# Side-chain recognition in a minibinder for an Imm33 protein

The target was the immunity protein Imm33 domain-containing protein from Acinetobacter.

Target sequence: MKSYQLSPTQIQTLVPHMGSCIASGMITVQGLKVAYMYREEAQSSDESGWVFLSGEEGDDYIEDPENLGFYEVNVIANYDADIIAYLNAPAGSHFARNEQGVFERIDFEAMDLE

Starting binder sequence: RALRIVVFIRRELYPVMKKDPETGSYELDPDNPEFERVANELAEYLARNRKKLGDELADFALSFLEKMYERARAQ

Here is the predicted structure of the unmutated complex.
Amino acid sequence: MKSYQLSPTQIQTLVPHMGSCIASGMITVQGLKVAYMYREEAQSSDESGWVFLSGEEGDDYIEDPENLGFYEVNVIANYDADIIAYLNAPAGSHFARNEQGVFERIDFEAMDLE
Amino acid sequence: RALRIVVFIRRELYPVMKKDPETGSYELDPDNPEFERVANELAEYLARNRKKLGDELADFALSFLEKMYERARAQ
């Protein structure tokens, strides 16, 4: 079991119906804020399609199966409430924090697999 | 490139994960009767797409999937 920064009793209901997302343990274990987030098309009704990263992840971190995971979006919102305003963005949206710490839309090419 | 493939693999395995109600995190569920089928089909899909991925990324993706599978089975 990972040693998460927030205990289950510290998680408040902020966005109860967004479903699941992928997020980096740098957010949930190390407590860093989200610096990069993007939304893919959900494959089921209980997935949001969101991916949240701290911006500090190197290739070695991402390649370890323990370091990214699925979470309820509500859990990630408790770690960084600034994501909440963006959660309704359509699939294909990409955001990164600018120098002022504010999320800005960015362009990013996705690669399809068959 | 590695991020996209890791995210893809995790999303393909999502149907055979279960949520931990205490933490709100999800983990692979090797007791799910579809677990073996889903993992095997994903491995076949990655192998079928080797030319599009390139040998290095395809080898990485298959190794990553194997690590996730073995971790889940060891629990």

All structures and binding effects described here were computed, not measured.

## 1. Positions 2, 7 and 64

Mutating the binder's alanine 2 to methionine, valine 7 to isoleucine and phenylalanine 64 to asparagine was predicted to benefit binding relative to the starting design. In the first helix, Met2 reached target Asp59, and Ile7 extended a hydrophobic contact with target Ile22 to include Val51. In the third helix, Asn64 exchanged packing against target Glu63 and Pro65 for a hydrogen bond to the Glu63 backbone. No mutation could be credited alone, and all three were carried forward as the baseline.

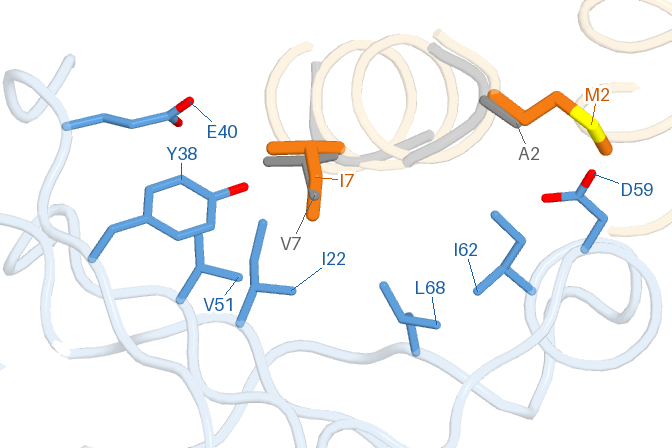
Valine 7 to isoleucine and alanine 2 to methionine, with old side chains gray, new ones orange and target residues, including Ile22, Val51 and Asp59, blue. The close-ups each come from a single predicted structure, whose polar contacts are dashed; the text follows the consensus of the predictions, so the two can differ.

## 2. Positions 26 and 71

The variant combining tyrosine 26 to arginine with arginine 71 to proline fell far below the baseline in the predictions. Its placement on the target was too uncertain to assign contacts. Binder Tyr26 had paired its backbone with target Phe70, while binder Arg71 had formed salt bridges with target Asp64 and Glu66. Losing the aromatic ring, removing that charge or distorting the third helix with proline could each have contributed.

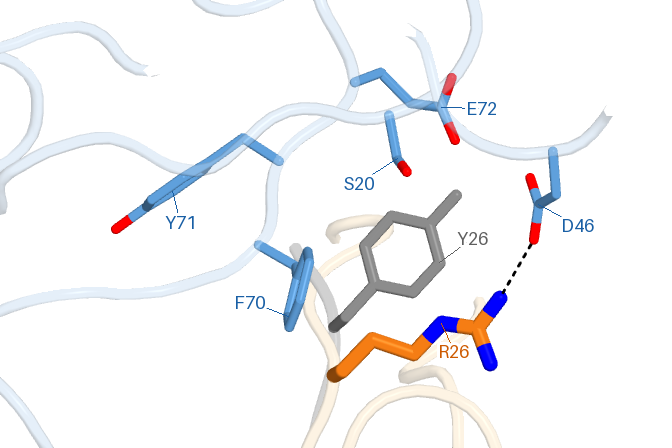
Tyrosine 26 to arginine, shown with target Ser20, Phe70 and Tyr71.

## 3. Positions 7, 22 and 67

After mutation of isoleucine 7 to valine, glutamate 22 to arginine and lysine 67 to arginine, predicted affinity was about the same. Binder Val7 still reached target Ile22 and Val51, and loop residue 22 only grazed target Pro8 with either charge. Binder Arg67 added a salt bridge to target Asp64 and a hydrogen bond to the Glu63 backbone, but the set brought no net gain and was not kept.

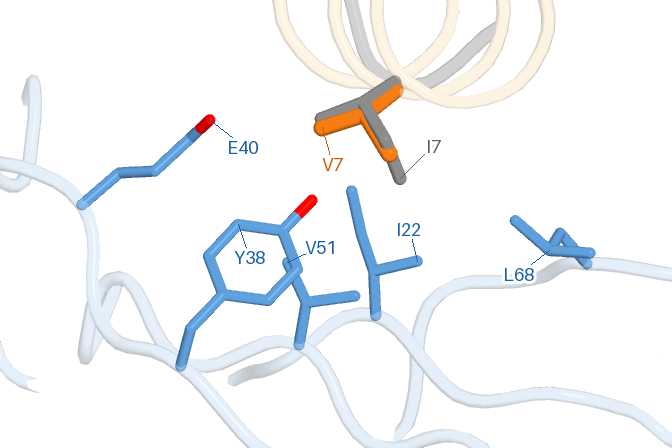
Isoleucine 7 to valine, near target Ile22 and Val51.

## 4. Positions 2, 19 and 68

Changing methionine 2 to asparagine, lysine 19 to arginine and methionine 68 to phenylalanine was predicted to be detrimental to binding. Binder Asn2 gained a hydrogen bond to target Asp59, Arg19 preserved the salt bridge to target Glu72, and Phe68 remained against target Pro65. These contacts did not explain the decline, and the baseline stood.

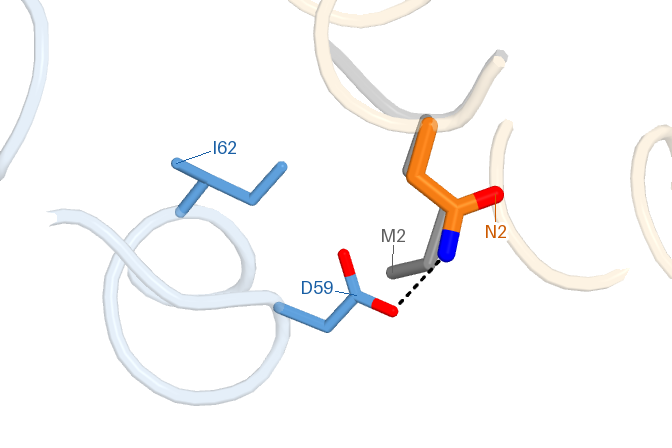
Methionine 2 to asparagine, beside target Asp59 and Ile62.

## 5. Position 10

The arginine 10 to tryptophan variant roughly matched the baseline in predicted binding and was not retained. From the first helix, Arg10 had touched target Phe70 and hydrogen-bonded to the backbone of Pro65 and Leu68. The indole kept the Pro65 bond and lay across target Leu68, Gly69 and Phe70, so broader packing may have offset the lost polar contact.

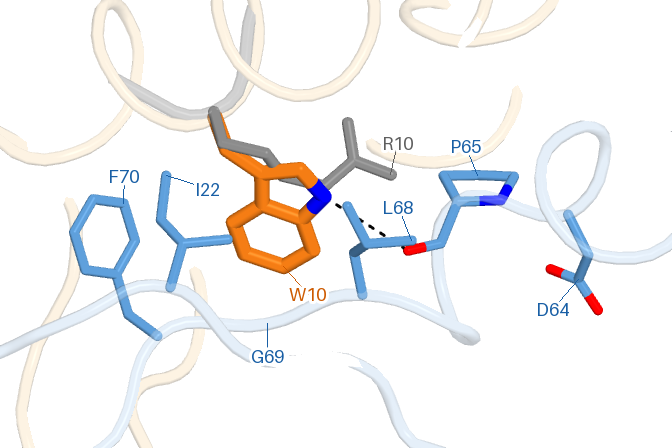
Arginine 10 to tryptophan, with target Pro65, Leu68, Gly69 and Phe70.

## 6. Positions 10 and 67

After mutation of arginine 10 to leucine and lysine 67 to methionine, predicted affinity was higher, and the pair entered the baseline. Binder Leu10 gave up arginine's hydrogen bonds and settled among target Ile22, Leu68, Gly69 and Phe70. Met67 stayed against target Pro65, while binder Asn64 lost its hydrogen bond. Leucine plausibly suited its largely nonpolar surroundings, although its effect was not separated from that of Met67.

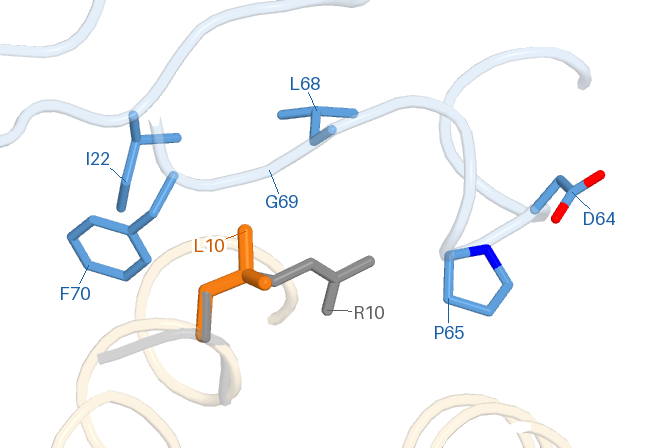
Arginine 10 to leucine, with target Ile22, Leu68, Gly69 and Phe70.

## 7. Position 4

Mutating arginine 4 to glutamate was predicted to favor binding, and the change was adopted. In the baseline's first helix, Arg4 had no persistent partner, and Glu4 only brushed target Leu113. The contacts left the improvement unexplained.

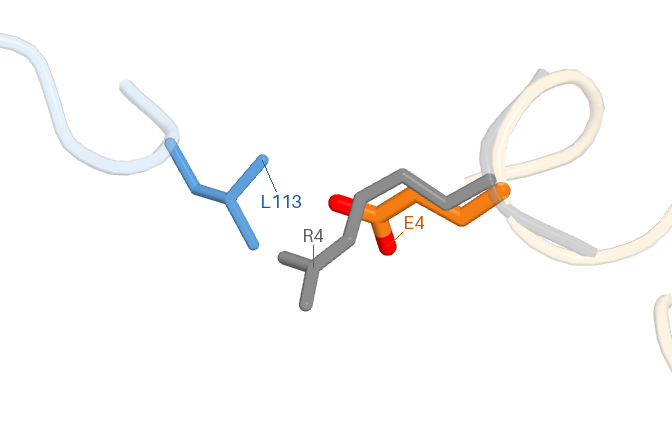
Arginine 4 to glutamate, near target Leu113.

## 8. Positions 2, 7 and 17

The set of methionine 2 to glutamine, isoleucine 7 to methionine and methionine 17 to lysine greatly underperformed the baseline in the predictions. Binder residue 2 shifted from target Asp59 and Glu63 to Ile62, and Met7 touched target Val51 as well as Ile22. In the first strand, Lys17 largely surrendered methionine's contact with target Phe70. Binder Val6 also lost target Ile62 and Leu68, and Leu10 lost target Ile22, suggesting a general loosening of hydrophobic packing.

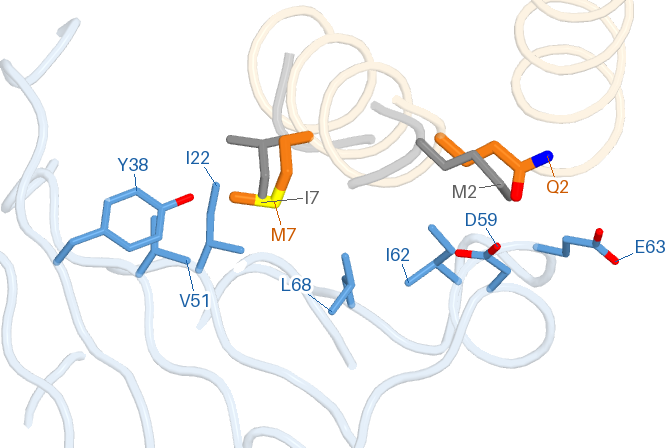
Isoleucine 7 to methionine and methionine 2 to glutamine, with target Ile22, Val51, Asp59 and Ile62.

## 9. Positions 22 and 25

After mutation of glutamate 22 to aspartate and serine 25 to asparagine, predicted affinity was lower than the baseline's. Binder residue 22 remained at the fringe of target Pro8. In the second strand, Asn25 kept serine's contact with target Tyr71 and reached target Tyr4, which binder Thr23 no longer touched. The larger side chain may have displaced the adjoining loop, though Asp22 could also have contributed.

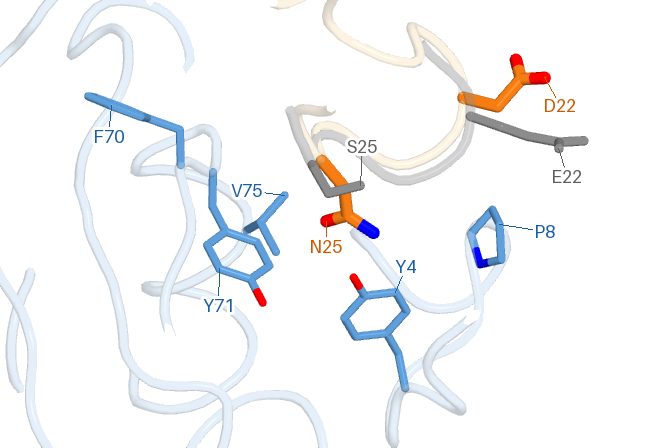
Serine 25 to asparagine and glutamate 22 to aspartate, with target Tyr4, Pro8 and Tyr71.

## 10. Positions 1, 11 and 26

Changing arginine 1 to serine, arginine 11 to phenylalanine and tyrosine 26 to phenylalanine was predicted to benefit binding, and this variant became the baseline. Binder residue 1 had no lasting contact in either form. Arg11 had formed salt bridges with target Glu40 and Glu47, whereas Phe11 nestled against target Ile22, Glu40, Gly49, Val51 and Phe70. Binder Phe26 preserved tyrosine's contacts and added target Glu72. Covering nonpolar surface may have outweighed the lost ion pairs, but no mutation was tested alone.

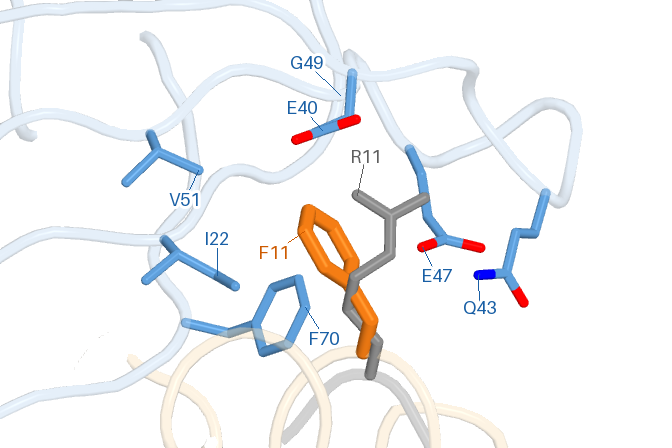
Arginine 11 to phenylalanine, among target Ile22, Glu40, Glu47, Val51 and Phe70.

## 11. Position 26

The phenylalanine 26 to aspartate variant underperformed the baseline in predicted binding. The ring had rested against target Ser20, Phe70, Tyr71 and Glu72, while Asp26 instead met target Glu66 and formed a salt bridge with target Lys2. Backbone pairing with Phe70 passed to binder Ser25, and binder Tyr14 lost its hydrogen bonds to target Ser20 and Asp46. The ring therefore seemed to help hold the strand in register.

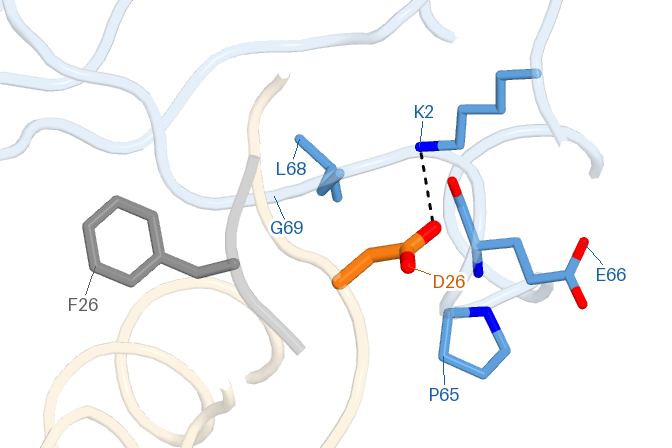
Phenylalanine 26 to aspartate, with the old binder laid onto the new pose, near target Lys2 and Glu66.

## 12. Position 4

After mutation of glutamate 4 to lysine, predicted affinity was essentially unchanged, and glutamate was retained. Binder Glu4 had no stable contact in this baseline, and Lys4 merely skimmed target Glu114. Tolerance of this reversal argued against a simple charge explanation for the gain in variant 7.

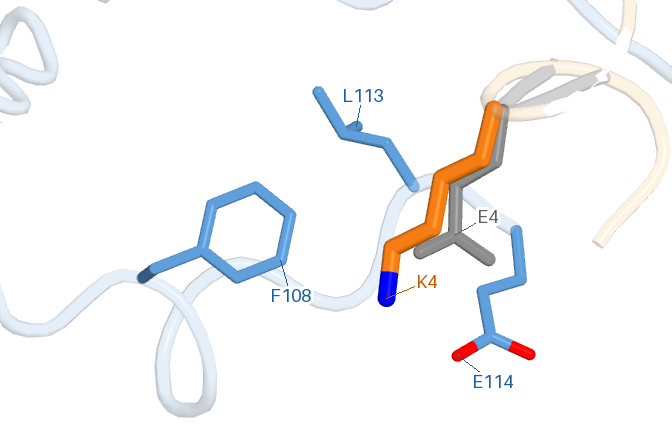
Glutamate 4 to lysine, near target Phe108, Leu113 and Glu114.

## 13. Positions 10, 14 and 71

Mutating leucine 10 to glutamate, tyrosine 14 to glycine and arginine 71 to phenylalanine was predicted to be strongly detrimental relative to the baseline. Binder Glu10 brought a charge beside target Ile22 and Phe70 while losing Leu68 and Gly69. Gly14 removed the ring and its hydroxyl, along with hydrogen bonds to target Ser20 and Asp46. Binder Phe71 still touched target Pro65 and Glu66 but could form no salt bridges. Each change was a plausible cause.

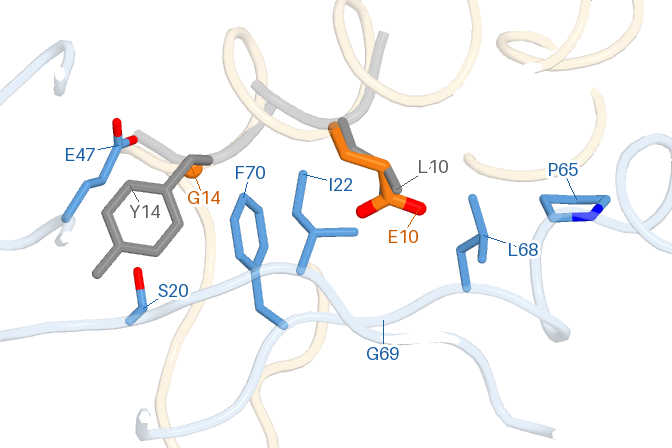
Leucine 10 to glutamate and tyrosine 14 to glycine, with target Ser20, Ile22, Glu47 and Phe70.

## 14. Position 2

The methionine 2 to histidine variant was about level with the baseline in the predictions and was not adopted. Met2 had lain against target Asp59 and Glu63, whereas His2 made only glancing contact with Asp59 and Ile62. Binder Leu10 also lost target Phe70. The result suggested that methionine's packing was dispensable here.

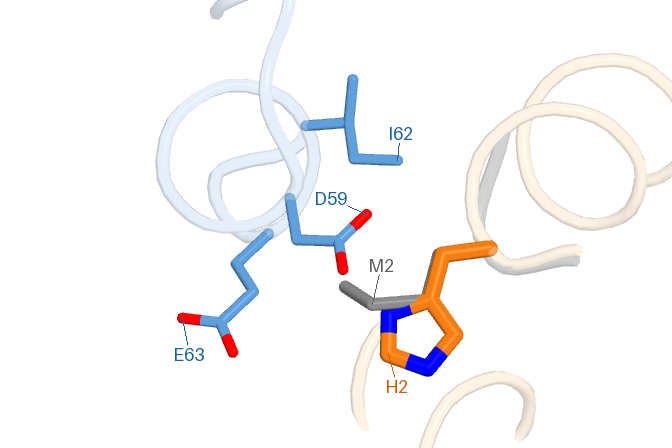
Methionine 2 to histidine, beside target Asp59, Ile62 and Glu63.

## 15. Position 60

After mutation of phenylalanine 60 to valine, predicted affinity fell below the baseline's. Both residues touched target Glu63 from the third helix, but other contacts shifted. Binder Leu10 lost target Gly69 and Arg71 lost target Pro65, while binder Asn64 gained Pro65 and a hydrogen bond to the Glu63 backbone. The ring may have helped seat the helices in a way that the smaller, branched valine could not.

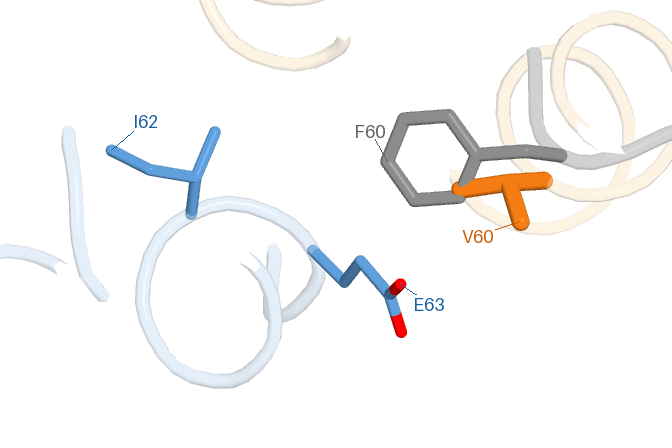
Phenylalanine 60 to valine, beside target Ile62 and Glu63.

## 16. Positions 7, 68 and 71

Changing isoleucine 7 to tyrosine, methionine 68 to valine and arginine 71 to isoleucine was predicted to harm binding severely relative to the baseline. Binder Tyr7 reached target Leu68 and hydrogen-bonded to Tyr38, yet binder Met2, Leu3 and Val6 lost target Asp59, Leu53 and Ile62, respectively. Binder Val68 stayed against target Pro65, while Ile71 forfeited arginine's salt bridges. Displacement of the first helix by the bulky ring and loss of the charge were both possible causes.

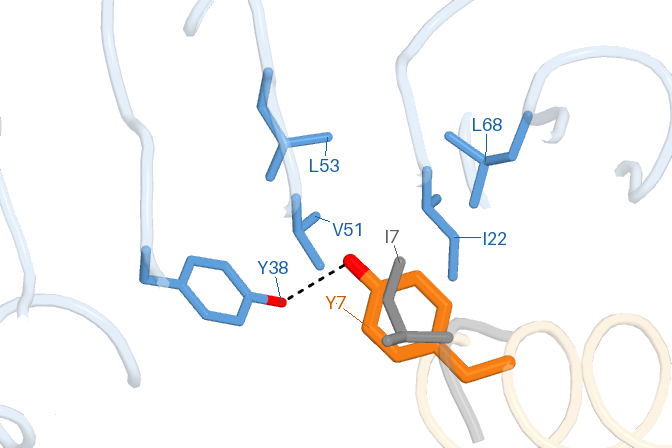
Isoleucine 7 to tyrosine, among target Ile22, Tyr38, Val51 and Leu68.

## 17. Position 25

The serine 25 to tryptophan variant underperformed the baseline in predicted binding. Like asparagine before it, binder Trp25 retained target Tyr71 and added target Tyr4. This isolated mutation supported the inference that a small residue suited the site, even though larger ones touched more of the target.

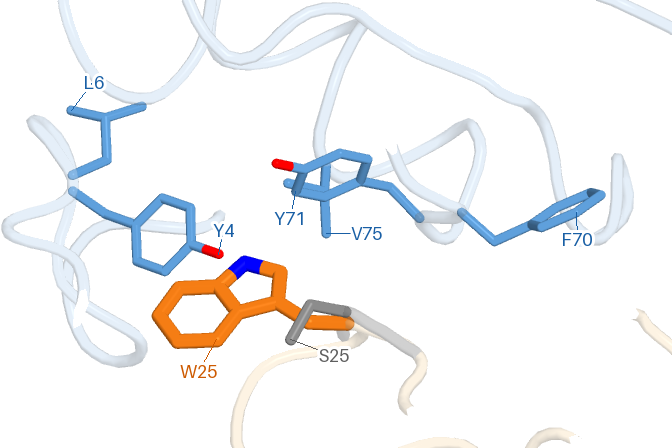
Serine 25 to tryptophan, near target Tyr4, Leu6 and Tyr71.

## What the target wants from a binder

Variant 10, which also carried the mutations of variants 1, 6 and 7, was the best overall. It was predicted to bind far better than the starting design, and its interface was modelled with confidence.

Final binder sequence: SMLEIVIFILFELYPVMKKDPETGSFELDPDNPEFERVANELAEYLARNRKKLGDELADFALSNLEMMYERARAQ

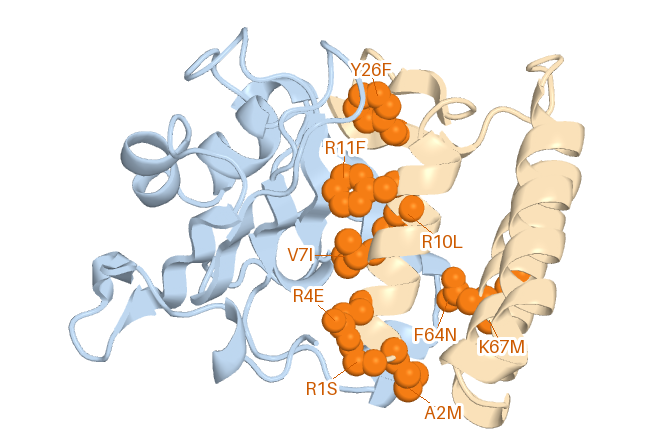
The final complex, with the target pale blue, the binder pale orange and side chains that differ from the start as orange spheres.

The predictions favored a first helix that covered target Ile22, Val51, Leu68 and Phe70 with nonpolar side chains: isoleucine or valine at binder position 7, leucine at 10 and phenylalanine at 11. Beside them, Tyr14 supplied hydrogen bonds to target Ser20 and Asp46, and Met17 rested on Phe70. These preferences were inferred mostly from combined mutations.

Along target Phe70 to Glu72, the favored binder paired its second strand with the target's backbone, with a small residue at 25, an aromatic ring at 26 and a salt bridge from Lys19. Its third helix kept phenylalanine at 60, set methionines 67 and 68 against target Pro65, and offered Arg71 to target Asp64 and Glu66. Binder positions 2 and 4 tolerated histidine and lysine, respectively.

The predictions disfavored tryptophan at binder position 25, aspartate at 26 and valine at 60. The largest declines came with combinations that removed Arg71 or disturbed the first helix's hydrophobic packing, and a new hydrogen bond or salt bridge was no reliable sign of stronger predicted binding.